Antibody variants against a Bacillota flavodoxin

The target is flavodoxin from Bacillota: MKTVIVYYSYRGTTKKYSESLSKETGADIFEVQALKRKSIFGVALTECPKSLMQKPTKIQSINLDLSGYQKIILAFPLWAGFPAPTFNNIVNILPSGKEVEIIIISGGGITKPENKEKIIALVNKTGSTVVNYKDVLNTNVK

The starting antibody Fv, numbered sequentially along each chain: VH: QVQLVQSGAEVKKPGSSVKVSCKASGGTSISPETHWVRQAPGQGLEWIGRIDLVLDETNYNQKFKGRATITADKSTSTAYMELSSLRSEDTAVYYCARGSILRTLLFNYWGQGTLVTVSS VL: QIQLTQSPSSLSASVGDRVTITCSASSSVEFMYWYQQKPGKAPKAWIYYTKNLNSGVPSRFSGSGSGTDYTLTISSLQPEDFATYYCQQGDYDYFTFGGGTKVEIK

Modelled complex:
Amino acid sequence: MKTVIVYYSYRGTTKKYSESLSKETGADIFEVQALKRKSIFGVALTECPKSLMQKPTKIQSINLDLSGYQKIILAFPLWAGFPAPTFNNIVNILPSGKEVEIIIISGGGITKPENKEKIIALVNKTGSTVVNYKDVLNTNVK
Amino acid sequence: QVQLVQSGAEVKKPGSSVKVSCKASGGTSISPETHWVRQAPGQGLEWIGRIDLVLDETNYNQKFKGRATITADKSTSTAYMELSSLRSEDTAVYYCARGSILRTLLFNYWGQGTLVTVSS
Amino acid sequence: QIQLTQSPSSLSASVGDRVTITCSASSSVEFMYWYQQKPGKAPKAWIYYTKNLNSGVPSRFSGSGSGTDYTLTISSLQPEDFATYYCQQGDYDYFTFGGGTKVEIK
């Protein structure tokens, strides 16, 4: 059975979690890279609004064929109540007919129910199905 | 192929504790979570709790009110469930169960079960 | 914690009958899972995501439902379908099983 973890990490916490999950489960793993790593102030000014509006950002080229997987795990940090905008880039190329799990890594709380509905709806519009949604606190990531 | 092998049957007195082991072997693509489920004679399935091996987190059915303790040893791929302050109604077959990474919420893999008998 | 109520608790039916088992949740759930258990054996994963048959499950089985009300249906009961069936809900934190439905062949 083919499962892949697709993740984006800014401070390294999401990377650490995703690598641990890949090691424990044998799932394939792929890192999404933003085209340019911005400072904390740059993230607040340009990237958090994109997260809030569920818009993509500029990313490095992706050489990964997602169509070969049955399940796709999307592991992303939470910015302004939504996944970092690199999430929206991956959703834009998501094949249909897949099972999707969403894992959100945050420092301050869980995804609010109304935002969770919007995030799930965005993925489901691709013709894939969100089958699980998990909030993970940064402090639980070893 | 994934196998879950549990420790052998136990006979216990009321007020004592039991610790049941569950060793996973034989594969990859298994969920990082180990669940414990029990079944009293002639009764239904009852979820006790779980442990997440990636986060070292546990969650418990509130019914067990601090009597159950679930732990794991990653180096031996073994999970444990300890139930304290045993009563006769704790007589049951105790199972460990796990999903695959594909469907973590569906228990595809079950241990053979461990009969725990609590009698005076 | 979500309670699951299965109905009936037991039933007796003839080979070839249509059998329907219900599972009612105390609050809305997204997916229902079903297990088959034969005497002296561990449960077997049977139906996932409400409607999908697990590998090796005969096509005479089906699942349906949404919100709080879910069903497992056997379109034409066979002797090997004698078993107890359990519904289950859960996320990665908390899980609940229904009380079970024992299916007996007349």

Nothing here is measured in an assay; all structures and effects on binding are a model's predictions.

What happens with heavy Arg103→Trp / light Tyr92→Glu? The arginine forms a salt bridge with target Glu99, while the tyrosine grazes target Asn132 and Tyr133.

Prediction: Affinity decreases sharply, and the model cannot place the antibody reliably. Losing the salt bridge is a plausible cause, though the two mutations cannot be separated.

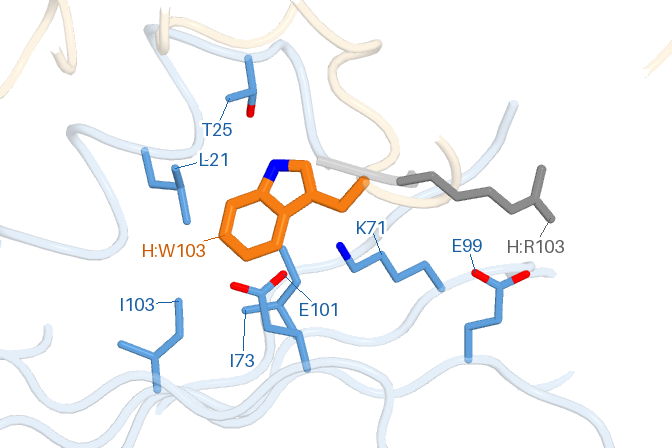
Heavy Arg103→Trp overlaid on the parent pose, with the old side chain gray, the new one orange, and target residues including Lys71, Glu99 and Glu101 blue. These views use one predicted model apiece and draw its polar contacts as dashes; the text follows the consensus of the predictions, so the two can differ.

How does heavy Leu55→Gln / light Tyr49→Arg fare? The leucine rests against target Tyr17 and Val136. The tyrosine packs against target Glu99 and Val131 and hydrogen-bonds to the glutamate.

Prediction: Affinity decreases greatly, with no dependable binding pose. Both mutations put strongly polar groups where the parent sequence packs against the target, so either could be responsible.

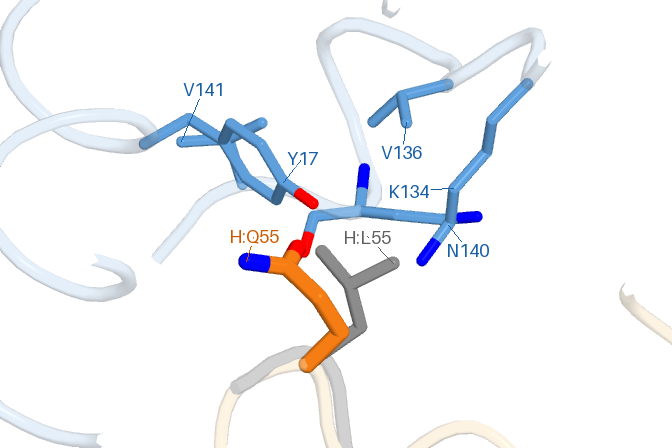
Heavy Leu55→Gln overlaid on the parent pose, near target Tyr17 and Val136.

What does heavy Leu102→Phe do? This CDR-H3 leucine lies against target Met1, Gln70 and Lys71, and its backbone hydrogen-bonds to that lysine.

Prediction: There is a large decrease in affinity, and the complex becomes uncertain. Both side chains are hydrophobic, so the site may prefer leucine's branched shape to a flat ring.

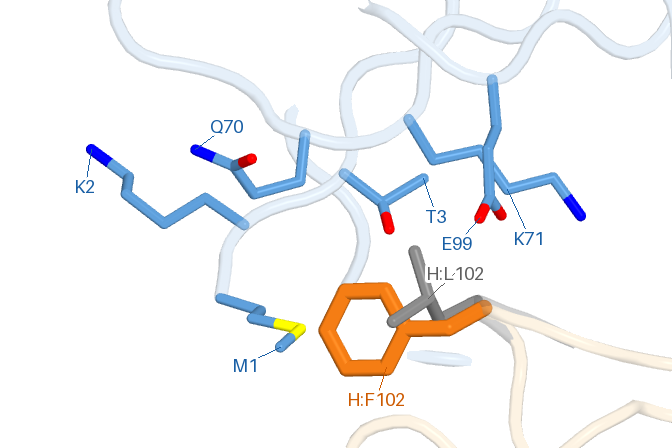
Heavy Leu102→Phe beside target Met1, Gln70 and Lys71.

What about heavy Leu102→Tyr / light Tyr92→Asp? This variant replaces the same leucine, along with the tyrosine that skims target Asn132 and Tyr133.

Prediction: Affinity decreases. The antibody adopts a different pose in which neither new residue keeps a consistent contact. Loss of the leucine's packing may contribute, as may the added charge.

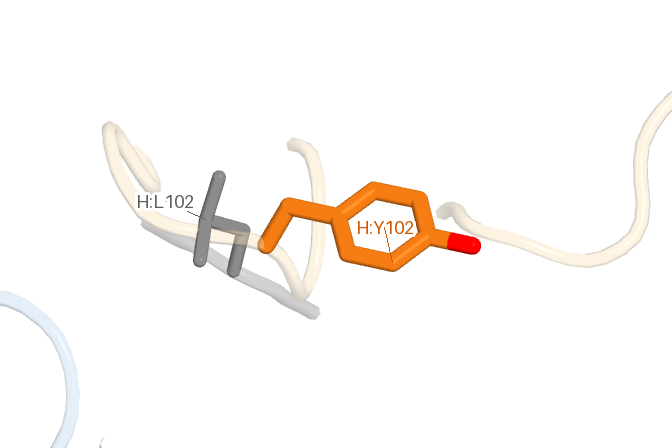
Heavy Leu102→Tyr, with the parent overlaid on the variant's pose.

What follows from heavy Ile101→Asp / heavy Arg103→Phe? The isoleucine sits against target Thr3, Thr25 and Ile73, with a backbone hydrogen bond to target Lys71. The arginine pairs with target Glu99.

Prediction: Affinity decreases steeply, and no convincing pose emerges. Burying a carboxylate is generally costly, and phenylalanine cannot form a salt bridge, so both mutations are suspects.

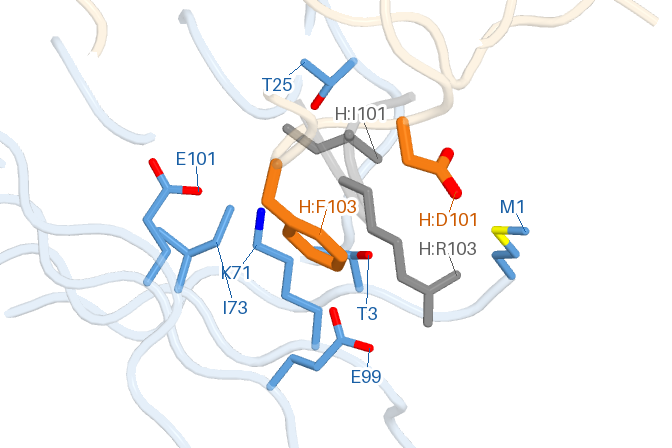
Heavy Ile101→Asp / heavy Arg103→Phe overlaid on the parent pose, near target Thr3, Thr25, Ile73 and Glu99.

How does heavy Asp52→Tyr compare with the parent sequence? This CDR-H2 aspartate makes a salt bridge with target Lys134.

Prediction: Affinity is about the same, and the mutation is not kept. The tyrosine hydrogen-bonds to target Tyr17 and packs against both it and Lys134. Meanwhile, heavy Val54 loses contact with target Glu24, and heavy Glu57 loses its hydrogen bond to target Asn140. Gains and losses seem to cancel.

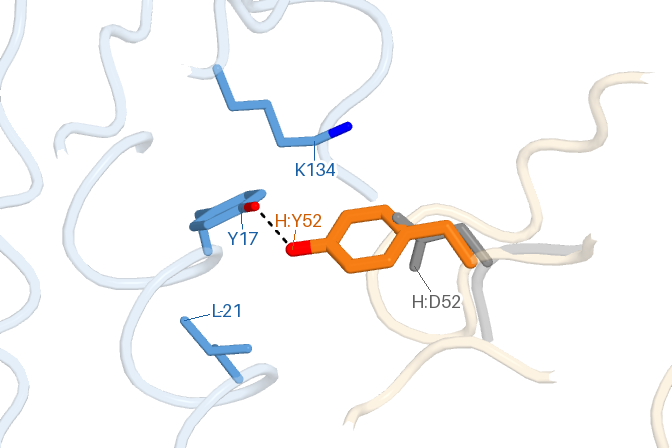
Heavy Asp52→Tyr with target Tyr17, Leu21 and Lys134.

What is the effect of heavy Val54→Trp? The valine nestles against a target helix, touching Tyr17, Ser20, Leu21 and Glu24.

Prediction: A large decrease in affinity follows, leaving the antibody without a reliable placement. Tryptophan is probably too bulky for a position so close to the helix.

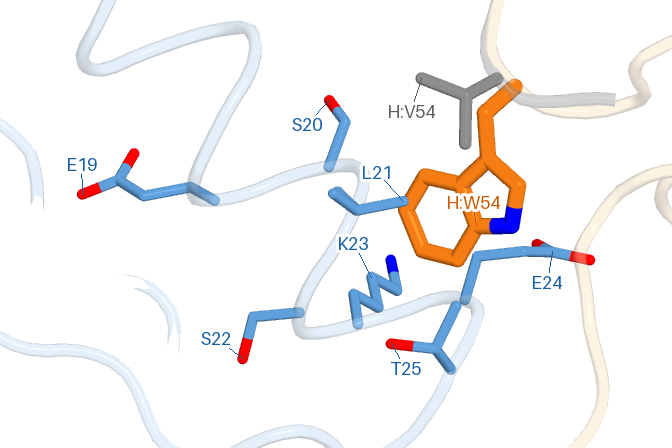
Heavy Val54→Trp overlaid on the parent pose, near target Ser20, Leu21 and Glu24.

What happens with heavy Thr104→Tyr? The threonine makes only glancing contact with target Lys71, Glu101 and Asn132.

Prediction: Affinity is essentially unchanged, so the parent sequence stays. The tyrosine packs against target Glu101 and hydrogen-bonds to it, but that bond may merely replace one with water.

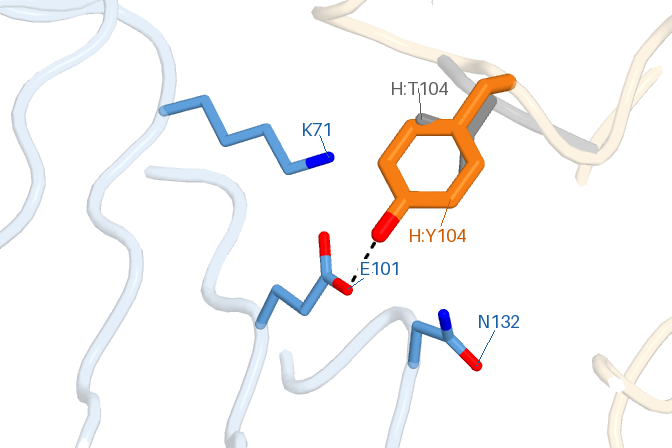
Heavy Thr104→Tyr beside target Lys71, Glu101 and Asn132.

How does heavy Arg103→Tyr / light Phe31→Val fare? The arginine is the charge partner of target Glu99, and the phenylalanine leans on target Val131.

Prediction: Affinity decreases greatly, and the model finds no trustworthy pose. Every variant lacking this arginine fares similarly, which implicates the salt bridge, although each carries a second mutation.

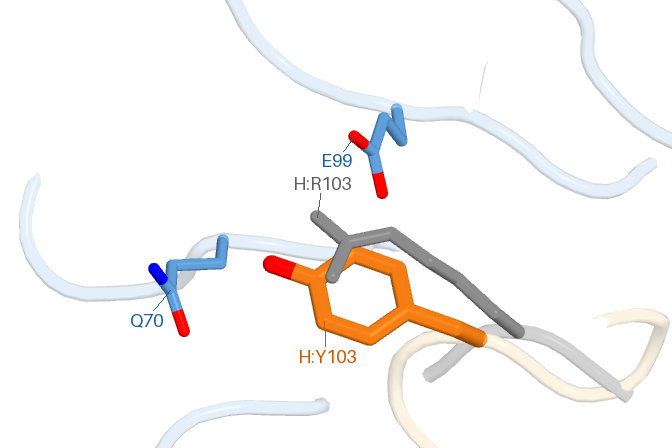
Heavy Arg103→Tyr with target Gln70 and Glu99.

What does light Phe31→Ile do by itself? It replaces the ring resting on target Val131 with a smaller, branched side chain.

Prediction: Affinity holds roughly steady, and the mutation is not carried forward. Isoleucine scarcely reaches target Val131, suggesting that close packing here contributes little.

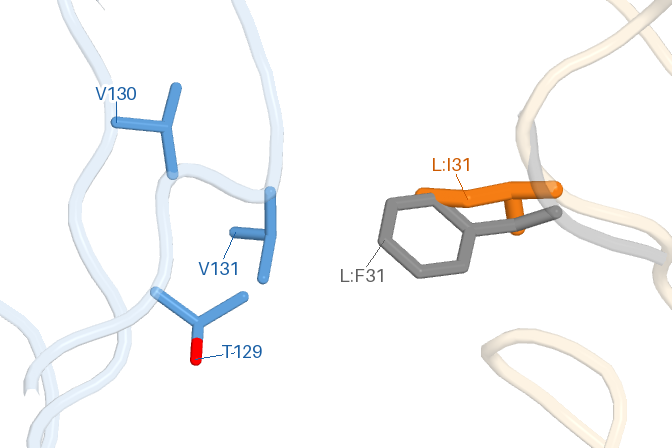
Light Phe31→Ile near target Thr129, Val130 and Val131.

What about heavy Leu105→Gln? The leucine only brushes target Val131 and Asn132.

Prediction: Affinity increases, and this variant becomes the parent sequence. Glutamine touches the same residues just as lightly, so the contacts do not explain the gain. A polar amide may simply suit a loosely packed position better.

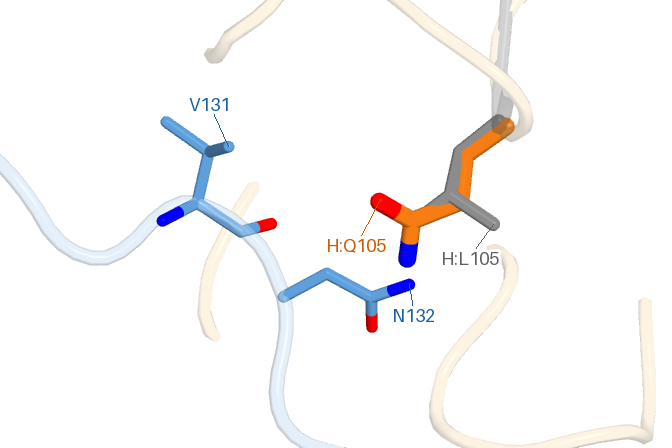
Heavy Leu105→Gln beside target Val131 and Asn132.

How does the new parent sequence respond to heavy Ile101→Leu? The isoleucine contacts target Thr3, Thr25 and Ile73, and its backbone bonds to target Lys71.

Prediction: Affinity hardly moves, and isoleucine stays. Leucine trades target Ile73 for Ala27 while keeping the other contacts, and light Tyr92 gains packing against target Lys134. The site appears to accept either isomer.

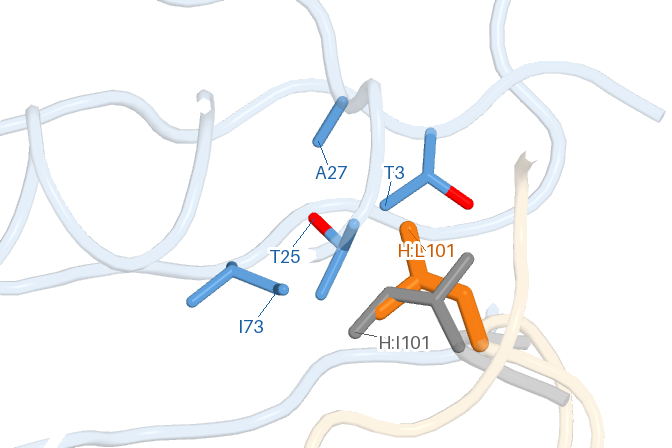
Heavy Ile101→Leu among target Thr3, Thr25, Ala27 and Ile73.

What is the effect of heavy Leu102→Gly? The leucine packs against target Met1, Gln70 and Lys71 and makes a backbone hydrogen bond to the lysine.

Prediction: Affinity decreases sharply, with no well-defined complex. Glycine could still make the backbone bond in principle, so lost packing or a floppier loop is the likelier cause.

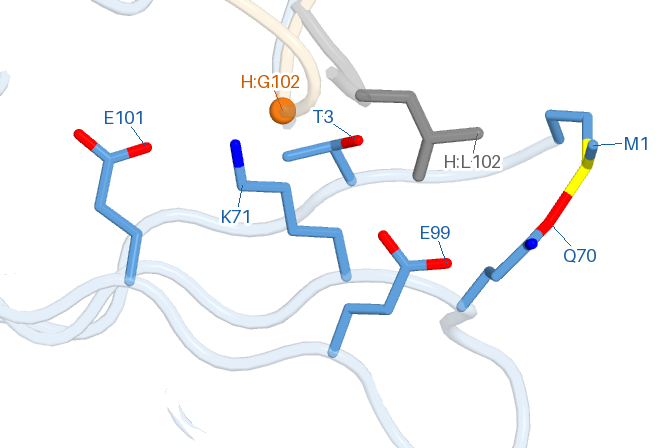
Heavy Leu102→Gly overlaid on the parent pose, near target Met1, Gln70 and Lys71.

What follows from heavy Glu33→Gln? This CDR-H1 glutamate is in marginal contact with target Lys134.

Prediction: There is an increase in affinity, and the mutation joins the parent sequence. The glutamine has no persistent target contact, but target Lys134 switches its salt bridge from heavy Asp52 to heavy Glu57 and gains packing from light Tyr92. Heavy Gln105 also settles against target Asn132. The benefit looks indirect, perhaps because removing one negative charge lets the lysine's partners rearrange.

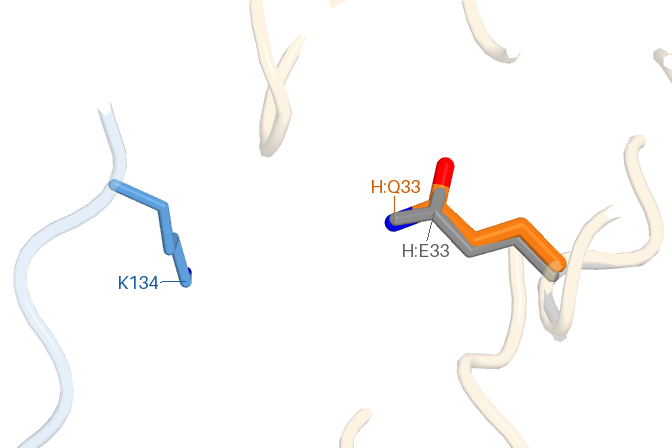
Heavy Glu33→Gln with target Lys134.

How does heavy Ile30→Leu / heavy Ile101→Leu fare? The first isoleucine grazes target Thr25, while the second packs against target Thr3, Thr25 and Ile73.

Prediction: Affinity increases, and both mutations are carried forward. Heavy Leu30 still only grazes target Thr25. Heavy Leu101 again swaps target Ile73 for Ala27 and keeps its backbone bond. These contacts offer no clear explanation. Heavy Ile101→Leu alone is neutral in an earlier parent sequence, but neither mutation is isolated in this one, so the credit goes to the pair.

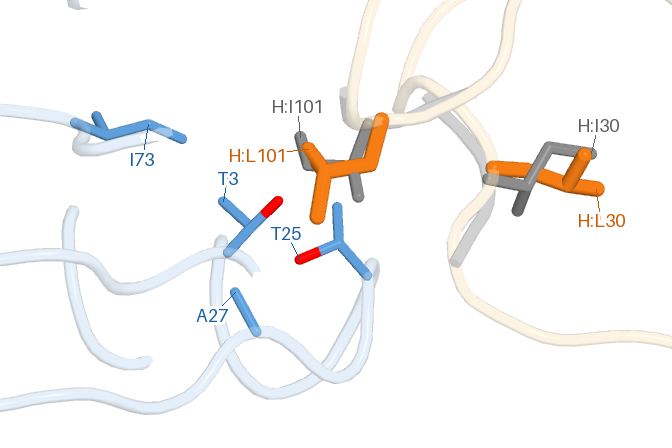
Heavy Ile30→Leu / heavy Ile101→Leu with target Thr3, Thr25, Ala27 and Ile73.

What happens with heavy Leu101→Asn / heavy Leu102→Tyr? The first leucine touches target Thr3, Thr25 and Ala27, and the second touches target Met1, Gln70 and Lys71. Both make backbone hydrogen bonds to that lysine.

Prediction: Affinity decreases, and the parent sequence stands. The asparagine hydrogen-bonds to target Thr3 and the backbone of Thr25, and still packs against Thr25, but loses Ala27 and the bond to Lys71. The tyrosine keeps its predecessor's contacts except target Gln70. The new polar bonds apparently do not repay what is lost.

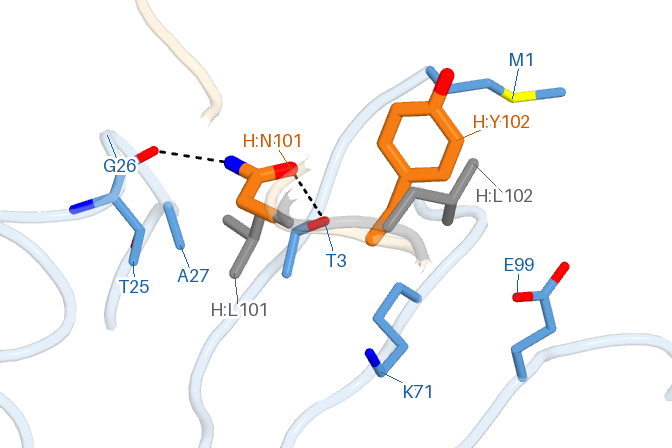
Heavy Leu101→Asn / heavy Leu102→Tyr near target Met1, Thr3, Thr25 and Lys71.

The best design overall carries heavy Ile30→Leu / heavy Glu33→Gln / heavy Ile101→Leu / heavy Leu105→Gln. Its predicted affinity is far higher than that of the start, and its interface is modelled with confidence.

Its sequence is: VH: QVQLVQSGAEVKKPGSSVKVSCKASGGTSLSPQTHWVRQAPGQGLEWIGRIDLVLDETNYNQKFKGRATITADKSTSTAYMELSSLRSEDTAVYYCARGSLLRTQLFNYWGQGTLVTVSS VL: QIQLTQSPSSLSASVGDRVTITCSASSSVEFMYWYQQKPGKAPKAWIYYTKNLNSGVPSRFSGSGSGTDYTLTISSLQPEDFATYYCQQGDYDYFTFGGGTKVEIK

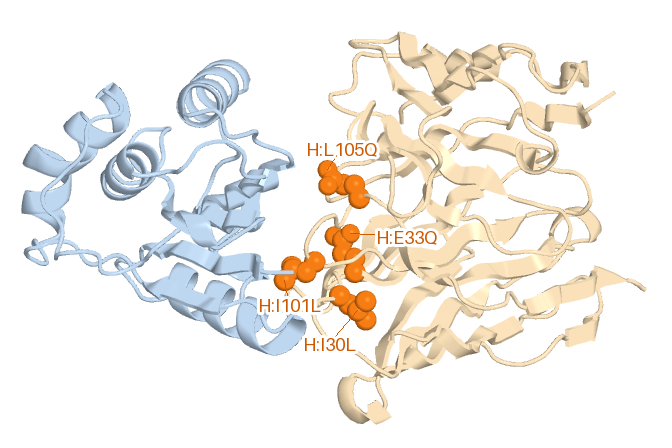
The whole final complex, with the target pale blue, the antibody pale orange, and side chains that differ from the start as orange spheres.

Against this flavodoxin, the predictions favor branched, nonpolar side chains at the main packing positions. Heavy 101 takes leucine or isoleucine against target Thr3 and Thr25, and heavy 102 does best as leucine against target Met1, Gln70 and Lys71. Heavy 54 suits a compact valine against the target helix. Paired mutations support, less directly, keeping heavy Leu55 against target Tyr17 and Val136, and both heavy Arg103 and light Tyr49 at target Glu99.

Around these positions, the predictions favor neutral glutamine at heavy 33 and 105. In the final model, heavy Gln105 hydrogen-bonds to the backbone of target Val131, light Tyr92 hydrogen-bonds to target Glu101, and heavy Glu57 and light Asp93 form salt bridges with target Lys134, despite the nearby positive charge of heavy Arg50. Tyrosine at heavy 52 or 104 and isoleucine at light 31 are tolerated without predicted gain. The changes to avoid, on these predictions, are great bulk at heavy 54, a ring or glycine at heavy 102, and probably a polar residue at heavy 101 or an aromatic in place of heavy Arg103.